Interviewer: The target is the bacteriophage tail component HK97-gp10: MATNVNKSAVAHARQLIRQGQVEKGHGDWSAHQPSTDQENTFIDREGMEAFGKWYLGIETDQADQNKGHYKFPYGDFKRVHRGGLIAAKQRAAQNHYDDIEKAADKLIALIGE

The starting design is a 65-residue minibinder: QNKKKLTVAEEDKLFAKILTEVTKERYEKLARETGRPLTQDDYDKVSREVPKIAYEEFLKAKKKR

In silico complex, binder last:
Amino acid sequence: MATNVNKSAVAHARQLIRQGQVEKGHGDWSAHQPSTDQENTFIDREGMEAFGKWYLGIETDQADQNKGHYKFPYGDFKRVHRGGLIAAKQRAAQNHYDDIEKAADKLIALIGE
Amino acid sequence: QNKKKLTVAEEDKLFAKILTEVTKERYEKLARETGRPLTQDDYDKVSREVPKIAYEEFLKAKKKR
Repeated sequence: MATNVNKSAVAHARQLIRQGQVEKGHGDWSAHQPSTDQENTFIDREGMEAFGKWYLGIETDQADQNKGHYKFPYGDFKRVHRGGLIAAKQRAAQNHYDDIEKAADKLIALIGE
Repeated sequence: QNKKKLTVAEEDKLFAKILTEVTKERYEKLARETGRPLTQDDYDKVSREVPKIAYEEFLKAKKKR
């Protein structure tokens, strides 16, 4: 099983941060992390390619048209969540996914504060 | 009491620490229950559960400082 950084998602998150589309509170992630139903609704409306841009990691053992190909969410399909990036960074660190950890860390730094 | 406000960096560090601790506890519990090595789907399941728990613990920890 192989997990790699999703460079398309990193670029997408960076663009949203530069546009100010950020939720900076830690509690907002706990309240707004997408549910399975919300993910399915987004895929039905916007497609798998758009869905994938919201996940910092990809599982190369799964097809890219499979929802399970995309892991490490960082936002709510509208805004980047600081709490989501922190959660993604810590999950990547625990699993030794250095590239995902570094990407999340750089995005947190770009938000600032 | 009010003089013990955390900086943004300190809050991030505290939240990350609590996330790590809660996540490890949940991974260990799940590994015991399933009797097998965890997969990325298992990690993803845990990742959906942990933020609410960690945020509640984070608020308690800030209040106790």

How does it sit?

Designer: Two helices meet the target. On helix 1, Phe15 and Leu19 cover the target's helical patch around Ile86, while Asp12 pairs with target Arg82. On helix 2, Gln40, Asp44 and Ser47 engage target Arg91. All structures and outcomes here are computed predictions, not measurements. Each mutant builds on the reference, the best design so far, and only improvements carry forward.

Interviewer: How would you sort L19F/K52F/F58S: stronger binder, weaker binder, or no change?

Designer: Predicted to be much weaker. In the reference, Leu19 rests on target Ile86 and Ala87, Phe58 meets target His26, and Lys52 grazes target Ser30. The mutant has no reliable placement, so its contacts cannot explain the loss.

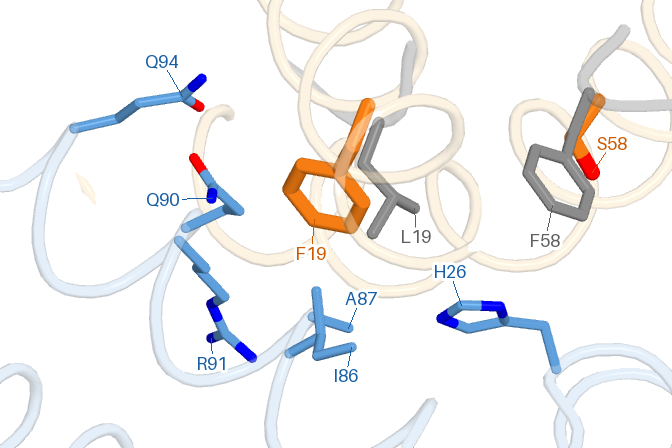
L19F/F58S near target His26, Ile86 and Ala87, with old side chains gray, new ones orange and target residues blue. Only one of the repeated predictions is pictured each time, with dashes for its possible hydrogen bonds; the discussion ignores those that don't recur across predictions.

Interviewer: Is D12S/S47K likely to reinforce the interaction?

Designer: No, it is predicted to undermine it badly. Asp12 bonds to target His26 and Arg82, and Ser47 to target Arg91. No dependable pose emerges, but removing a salt bridge and putting lysine beside arginine could both hurt.

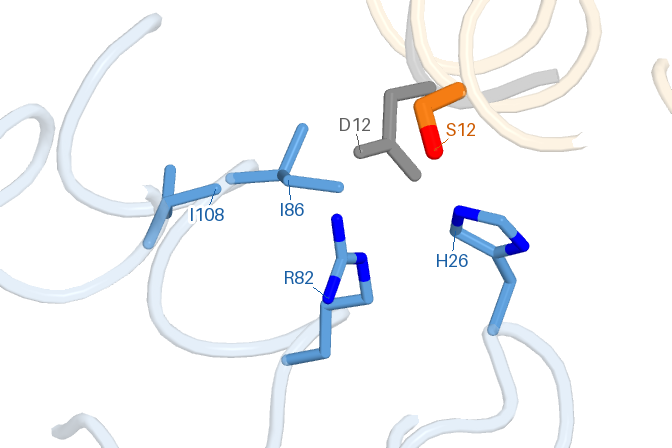
D12S overlaid on the reference pose, near target His26 and Arg82.

Interviewer: With Y43E/F58V, is binding tightened or loosened?

Designer: Seemingly neither, in the prediction. Binder position 43 only brushes target Arg91 and Asn95 either way. Val58 gives up the ring's contact with target His26, suggesting that contact is dispensable.

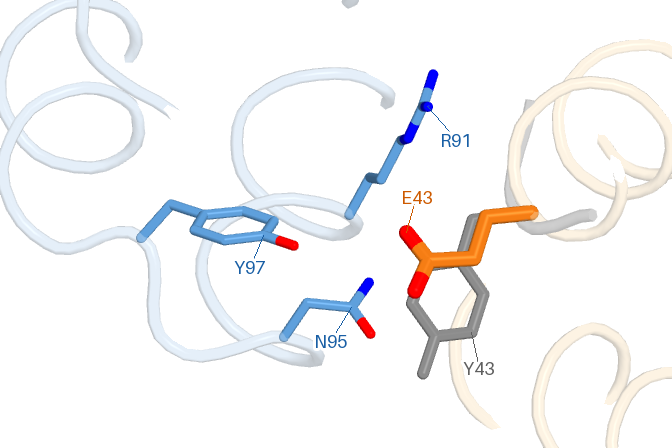
Y43E beside target Arg91, Asn95 and Tyr97.

Interviewer: Would F15Q/L19D/T20S tighten or loosen the grip?

Designer: Loosen it greatly, as modelled, leaving no trustworthy pose. Phe15 and Leu19 cover target Ile86, while Thr20 bonds to target Gln90 and Gln94. Polar replacements probably suit the nonpolar patch poorly, since burying a charge like aspartate's is costly.

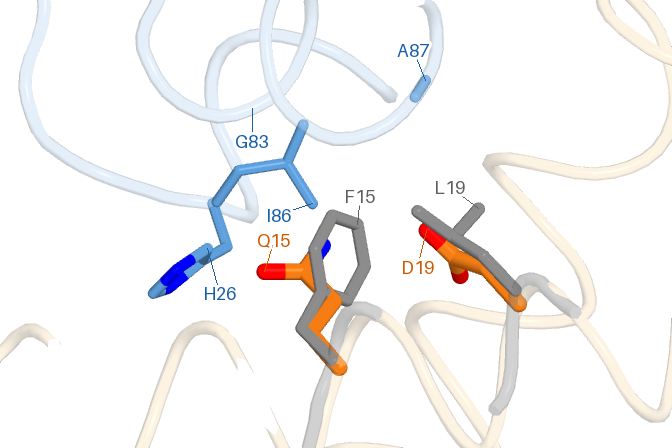
F15Q/L19D overlaid on the reference pose, near target Gly83, Ile86 and Ala87.

Interviewer: Should L19I/Y27F be considered a gain-of-binding mutant?

Designer: No, its predicted effect is neutral. Ile19 loses target Ile86 but stays against Ala87, so another hydrophobic residue seems acceptable. Tyr27 only skims the target, leaving little for Phe27 to lose.

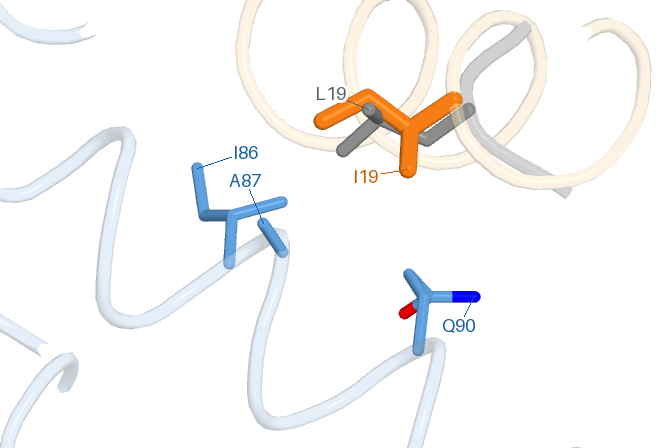
L19I beside target Ile86, Ala87 and Gln90.

Interviewer: Which bin for V8K/T20N: stronger, weaker or unchanged?

Designer: Far weaker, by prediction. Lys8 loses valine's contact with target Glu113. Asn20 still touches target Gln90 but lacks threonine's hydrogen bonds, and binder Asp12 and Phe15 come off target Ile86, suggesting helix 1 sits less well.

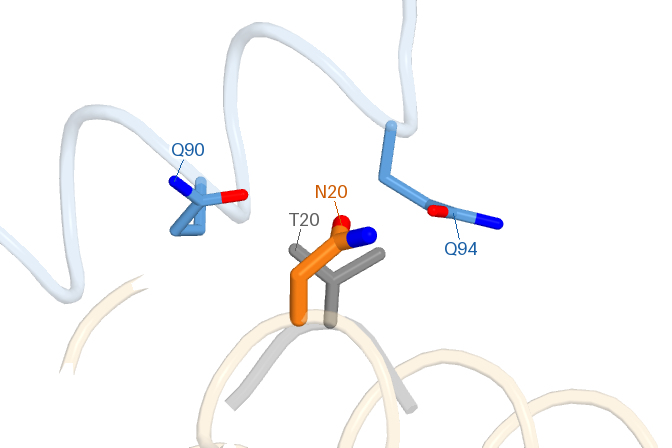
T20N beside target Gln90 and Gln94.

Interviewer: Is the interaction likely to be reinforced by L19F/T23L?

Designer: Yes, reinforced in the prediction, and this becomes the reference. Phe19 trades target Ile86 for Gln90 while keeping Ala87. Leu23 reaches target Arg91 as well as Gln94, and binder Lys24 and Tyr27 gain contacts too. Larger nonpolar groups plausibly cover the carbon stems of these polar target residues, though neither substitution can take sole credit.

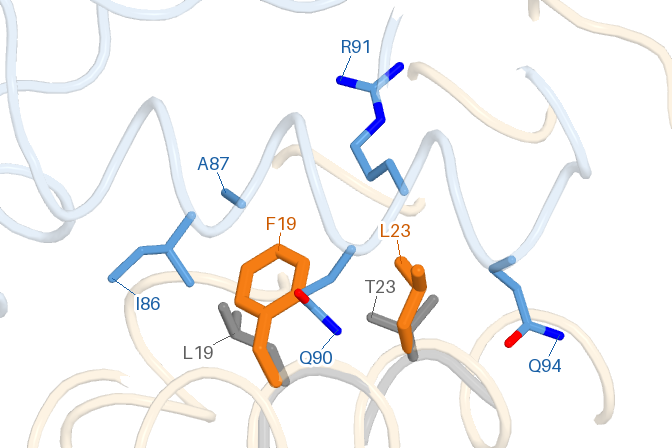
L19F/T23L beside target Ala87, Gln90, Arg91 and Gln94.

Interviewer: Does L23N/K24N leave binding tighter or looser?

Designer: Much looser, by the look of the model. Both asparagines hydrogen-bond to target Gln94, but the old packing against target Arg91 and Gln94 goes. The new bonds apparently cannot replace that coverage.

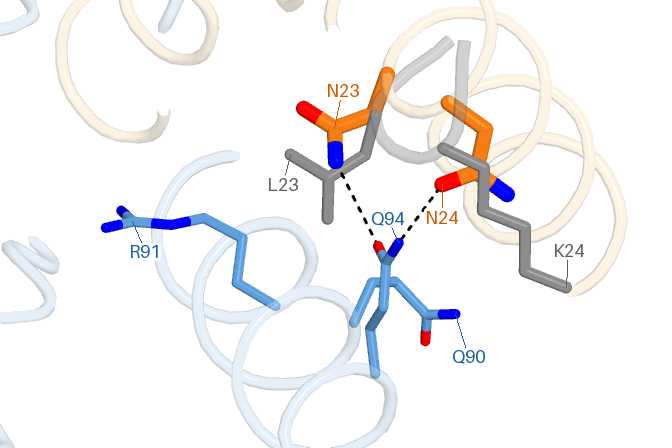
L23N/K24N beside target Gln90, Arg91 and Gln94.

Interviewer: Would V8T/Q40D/R48K tighten or loosen the hold?

Designer: Loosen it, the prediction says. Thr8 keeps valine's contact with target Glu113, but Asp40 brings negative charge beside target Glu59, probably repelling it. Lys48 also lacks arginine's bonds to target Pro34 and Glu39 here.

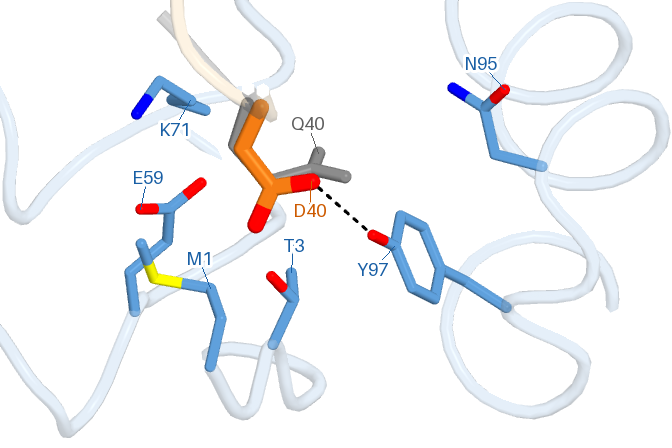
Q40D near target Glu59, Lys71 and Tyr97.

Interviewer: Does V8R/K24H count as a gain of binding?

Designer: No, it is expected to lose binding. Arg8 still meets target Glu113 but approaches the like-charged target Arg82. His24 retains little of lysine's contact with target Gln94. Either could contribute.

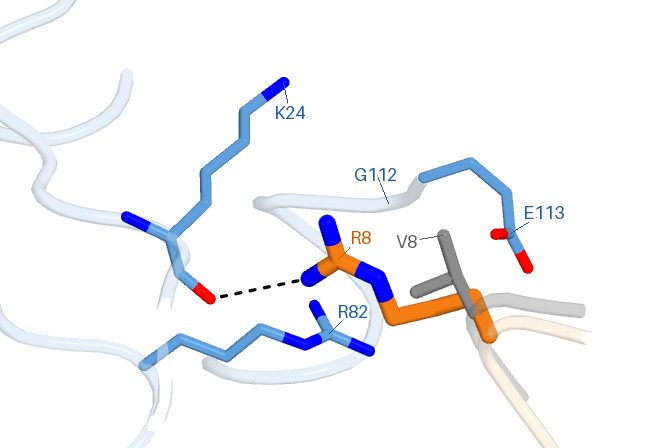
V8R near target Arg82 and Glu113.

Interviewer: Is E11K/Y27S/R48K a stronger binder, a weaker one, or no different?

Designer: Stronger, as computed, and it becomes the reference. Binder position 11 still only grazes target His26. Ser27 bonds to target Gln94, where tyrosine bonded to Asn95. Lys48 this time preserves the bonds to target Glu39 and the Pro34 backbone. Binder Gln40 gains contacts with target Lys71, Phe72 and Arg91, so the benefit may be indirect.

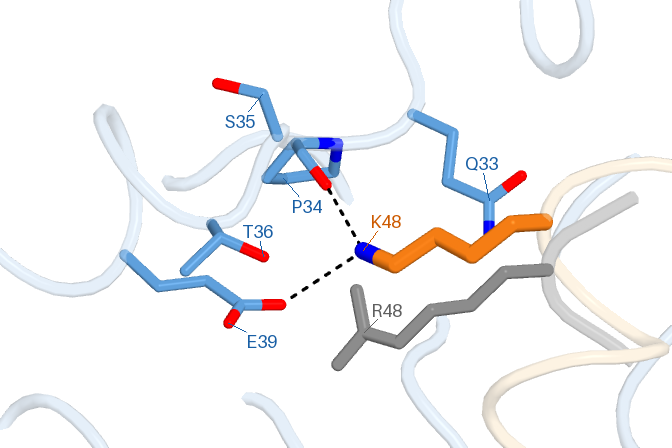
R48K near target Pro34 and Glu39.

Interviewer: Is F19Y/F58W likely to reinforce the interaction?

Designer: No, it is predicted to stay about as it is. Tyr19 still lies against target Ala87 and Gln90, and Trp58 against target His26. The new rings appear to do the old rings' jobs.

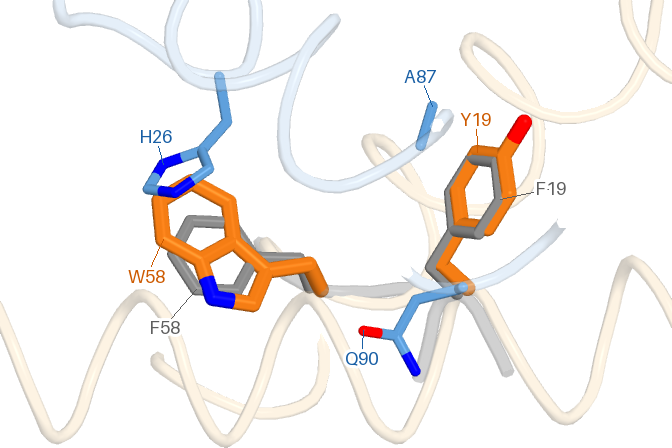
F19Y/F58W beside target His26, Ala87 and Gln90.

Interviewer: With L23T/K48R, is binding tightened or loosened?

Designer: Sharply loosened, in the model. Arg48 makes the same bonds as lysine, whereas Thr23 loses target Arg91 and scarcely reaches Gln94. Binder Phe19 and Gln40 also shed contacts. That suggests lost packing, although neither substitution is isolated.

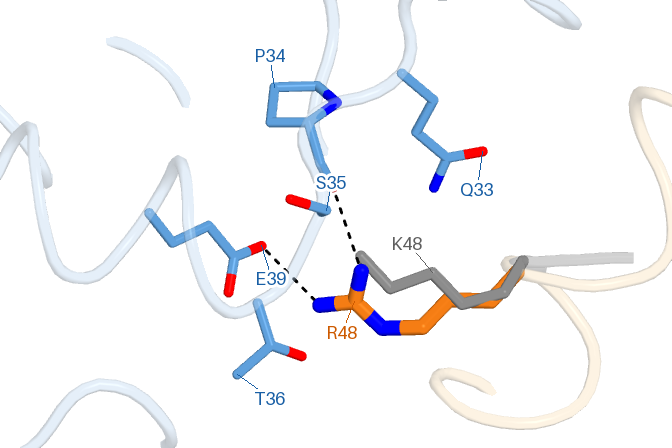
K48R near target Pro34 and Glu39.

Interviewer: What would D12H/F58N do to the grip?

Designer: Loosen it greatly, by prediction, with no credible pose. Histidine lacks Asp12's negative charge for target Arg82, and Asn58 removes the ring beside target His26. Since an earlier mutant tolerates losing that ring, binder position 12 is the likelier cause.

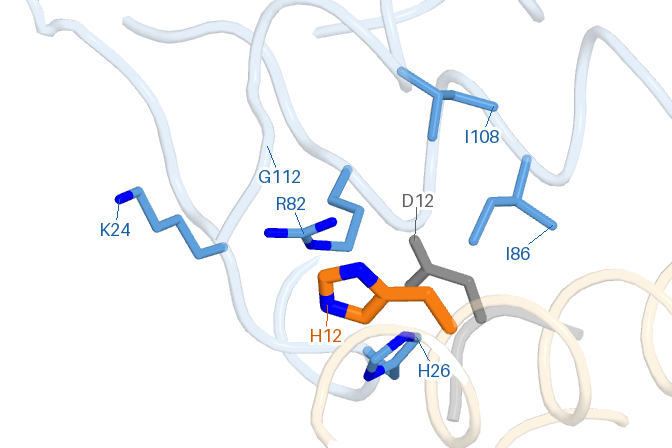
D12H overlaid on the reference pose, near target His26, Arg82 and Ile86.

Interviewer: Is Y43G/K48Y a gain-of-binding mutant?

Designer: No, computed binding is about level. Gly43 surrenders most of tyrosine's contact with target Arg91, Gln94 and Asn95. Tyr48 exchanges lysine's bonds for packing on target Gln33 and Ser35 and a backbone hydrogen bond. Gains may offset losses.

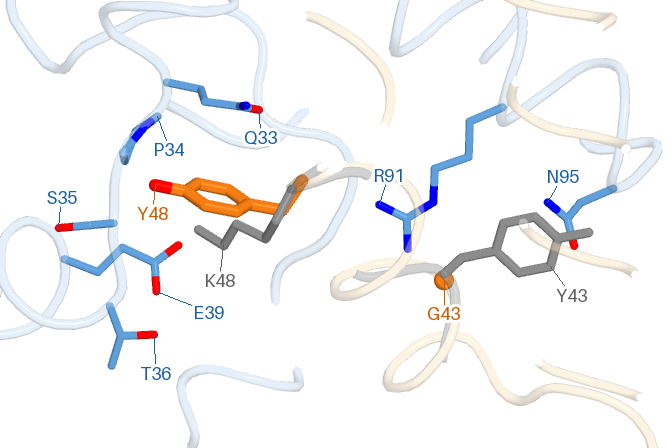
Y43G/K48Y near target Gln33, Ser35 and Arg91.

Interviewer: Where does Q40Y/D44E fall: stronger, weaker or unchanged?

Designer: Much weaker, as predicted. Gln40 hydrogen-bonds to target Arg91, Asn95 and Tyr97, whereas Tyr40 meets only target Met1. Glu44 loses aspartate's salt bridges to target Lys71 and Arg91 despite keeping its charge. This polar network may not accommodate larger side chains.

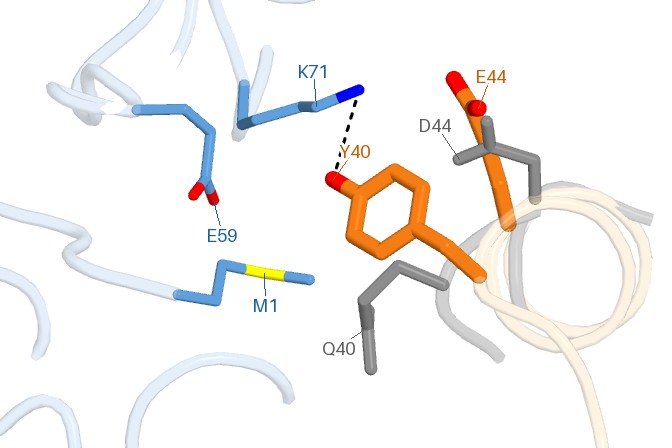
Q40Y/D44E near target Met1, Glu59 and Lys71, with the old binder overlaid on the new pose.

Interviewer: Should we expect K11E/L23T/Q40K to reinforce the interaction?

Designer: No, expect it to be severely undermined. Binder position 11 remains peripheral, and Thr23 again loses leucine's packing. Lys40 forms a salt bridge with target Glu59 but forfeits glutamine's network. That charge pair seems insufficient compensation.

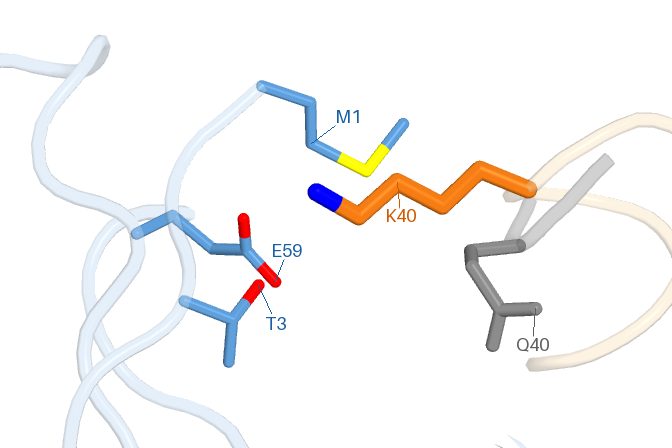
Q40K near target Met1, Thr3 and Glu59, with the old binder overlaid on the new pose.

Interviewer: With K11L/D12L/P51Q, is binding tighter or looser?

Designer: Far looser, in the prediction, with no reliable placement. Lys11 has little contact to lose, but leucine cannot reproduce Asp12's polar bonds, and Gln51 replaces a proline nestled against target Trp29 and Ser30. Their shares of the loss are unclear.

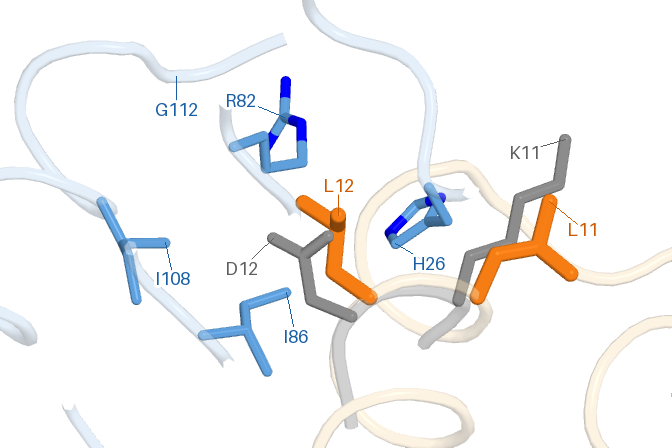
K11L/D12L overlaid on the reference pose, near target His26, Arg82 and Ile86.

Interviewer: Which design is best overall?

Designer: The one carrying E11K/L19F/T23L/Y27S/R48K, predicted to bind far better than the start: QNKKKLTVAEKDKLFAKIFTEVLKERSEKLARETGRPLTQDDYDKVSKEVPKIAYEEFLKAKKKR

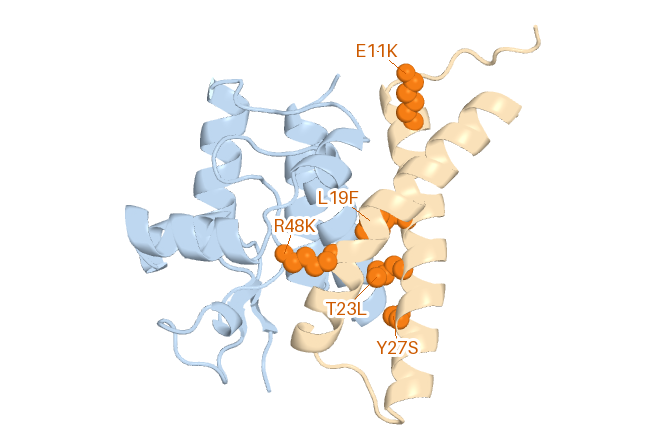
The final complex, target pale blue and binder pale orange, with side chains changed from the start as orange spheres.

Interviewer: What does this target want from a binder?

Designer: The substitutions come in groups, so individual roles are inferred. On helix 1, the predictions favor Asp12 facing target His26 and Arg82, hydrophobic or aromatic residues at 15 and 19 around target Ile86 and Ala87, Thr20 bonding to target Gln90, and Leu23 across target Arg91 and Gln94.

On helix 2, they favor Gln40 within its hydrogen-bond network and Asp44 pairing with target Lys71 and Arg91. Binder positions 27, 43, 48 and 58 look more forgiving.

They disfavor making binder positions 15, 19 or 23 polar, removing the charge at 12, enlarging 40 and 44 together, and placing like charges beside target Glu59 or Arg82.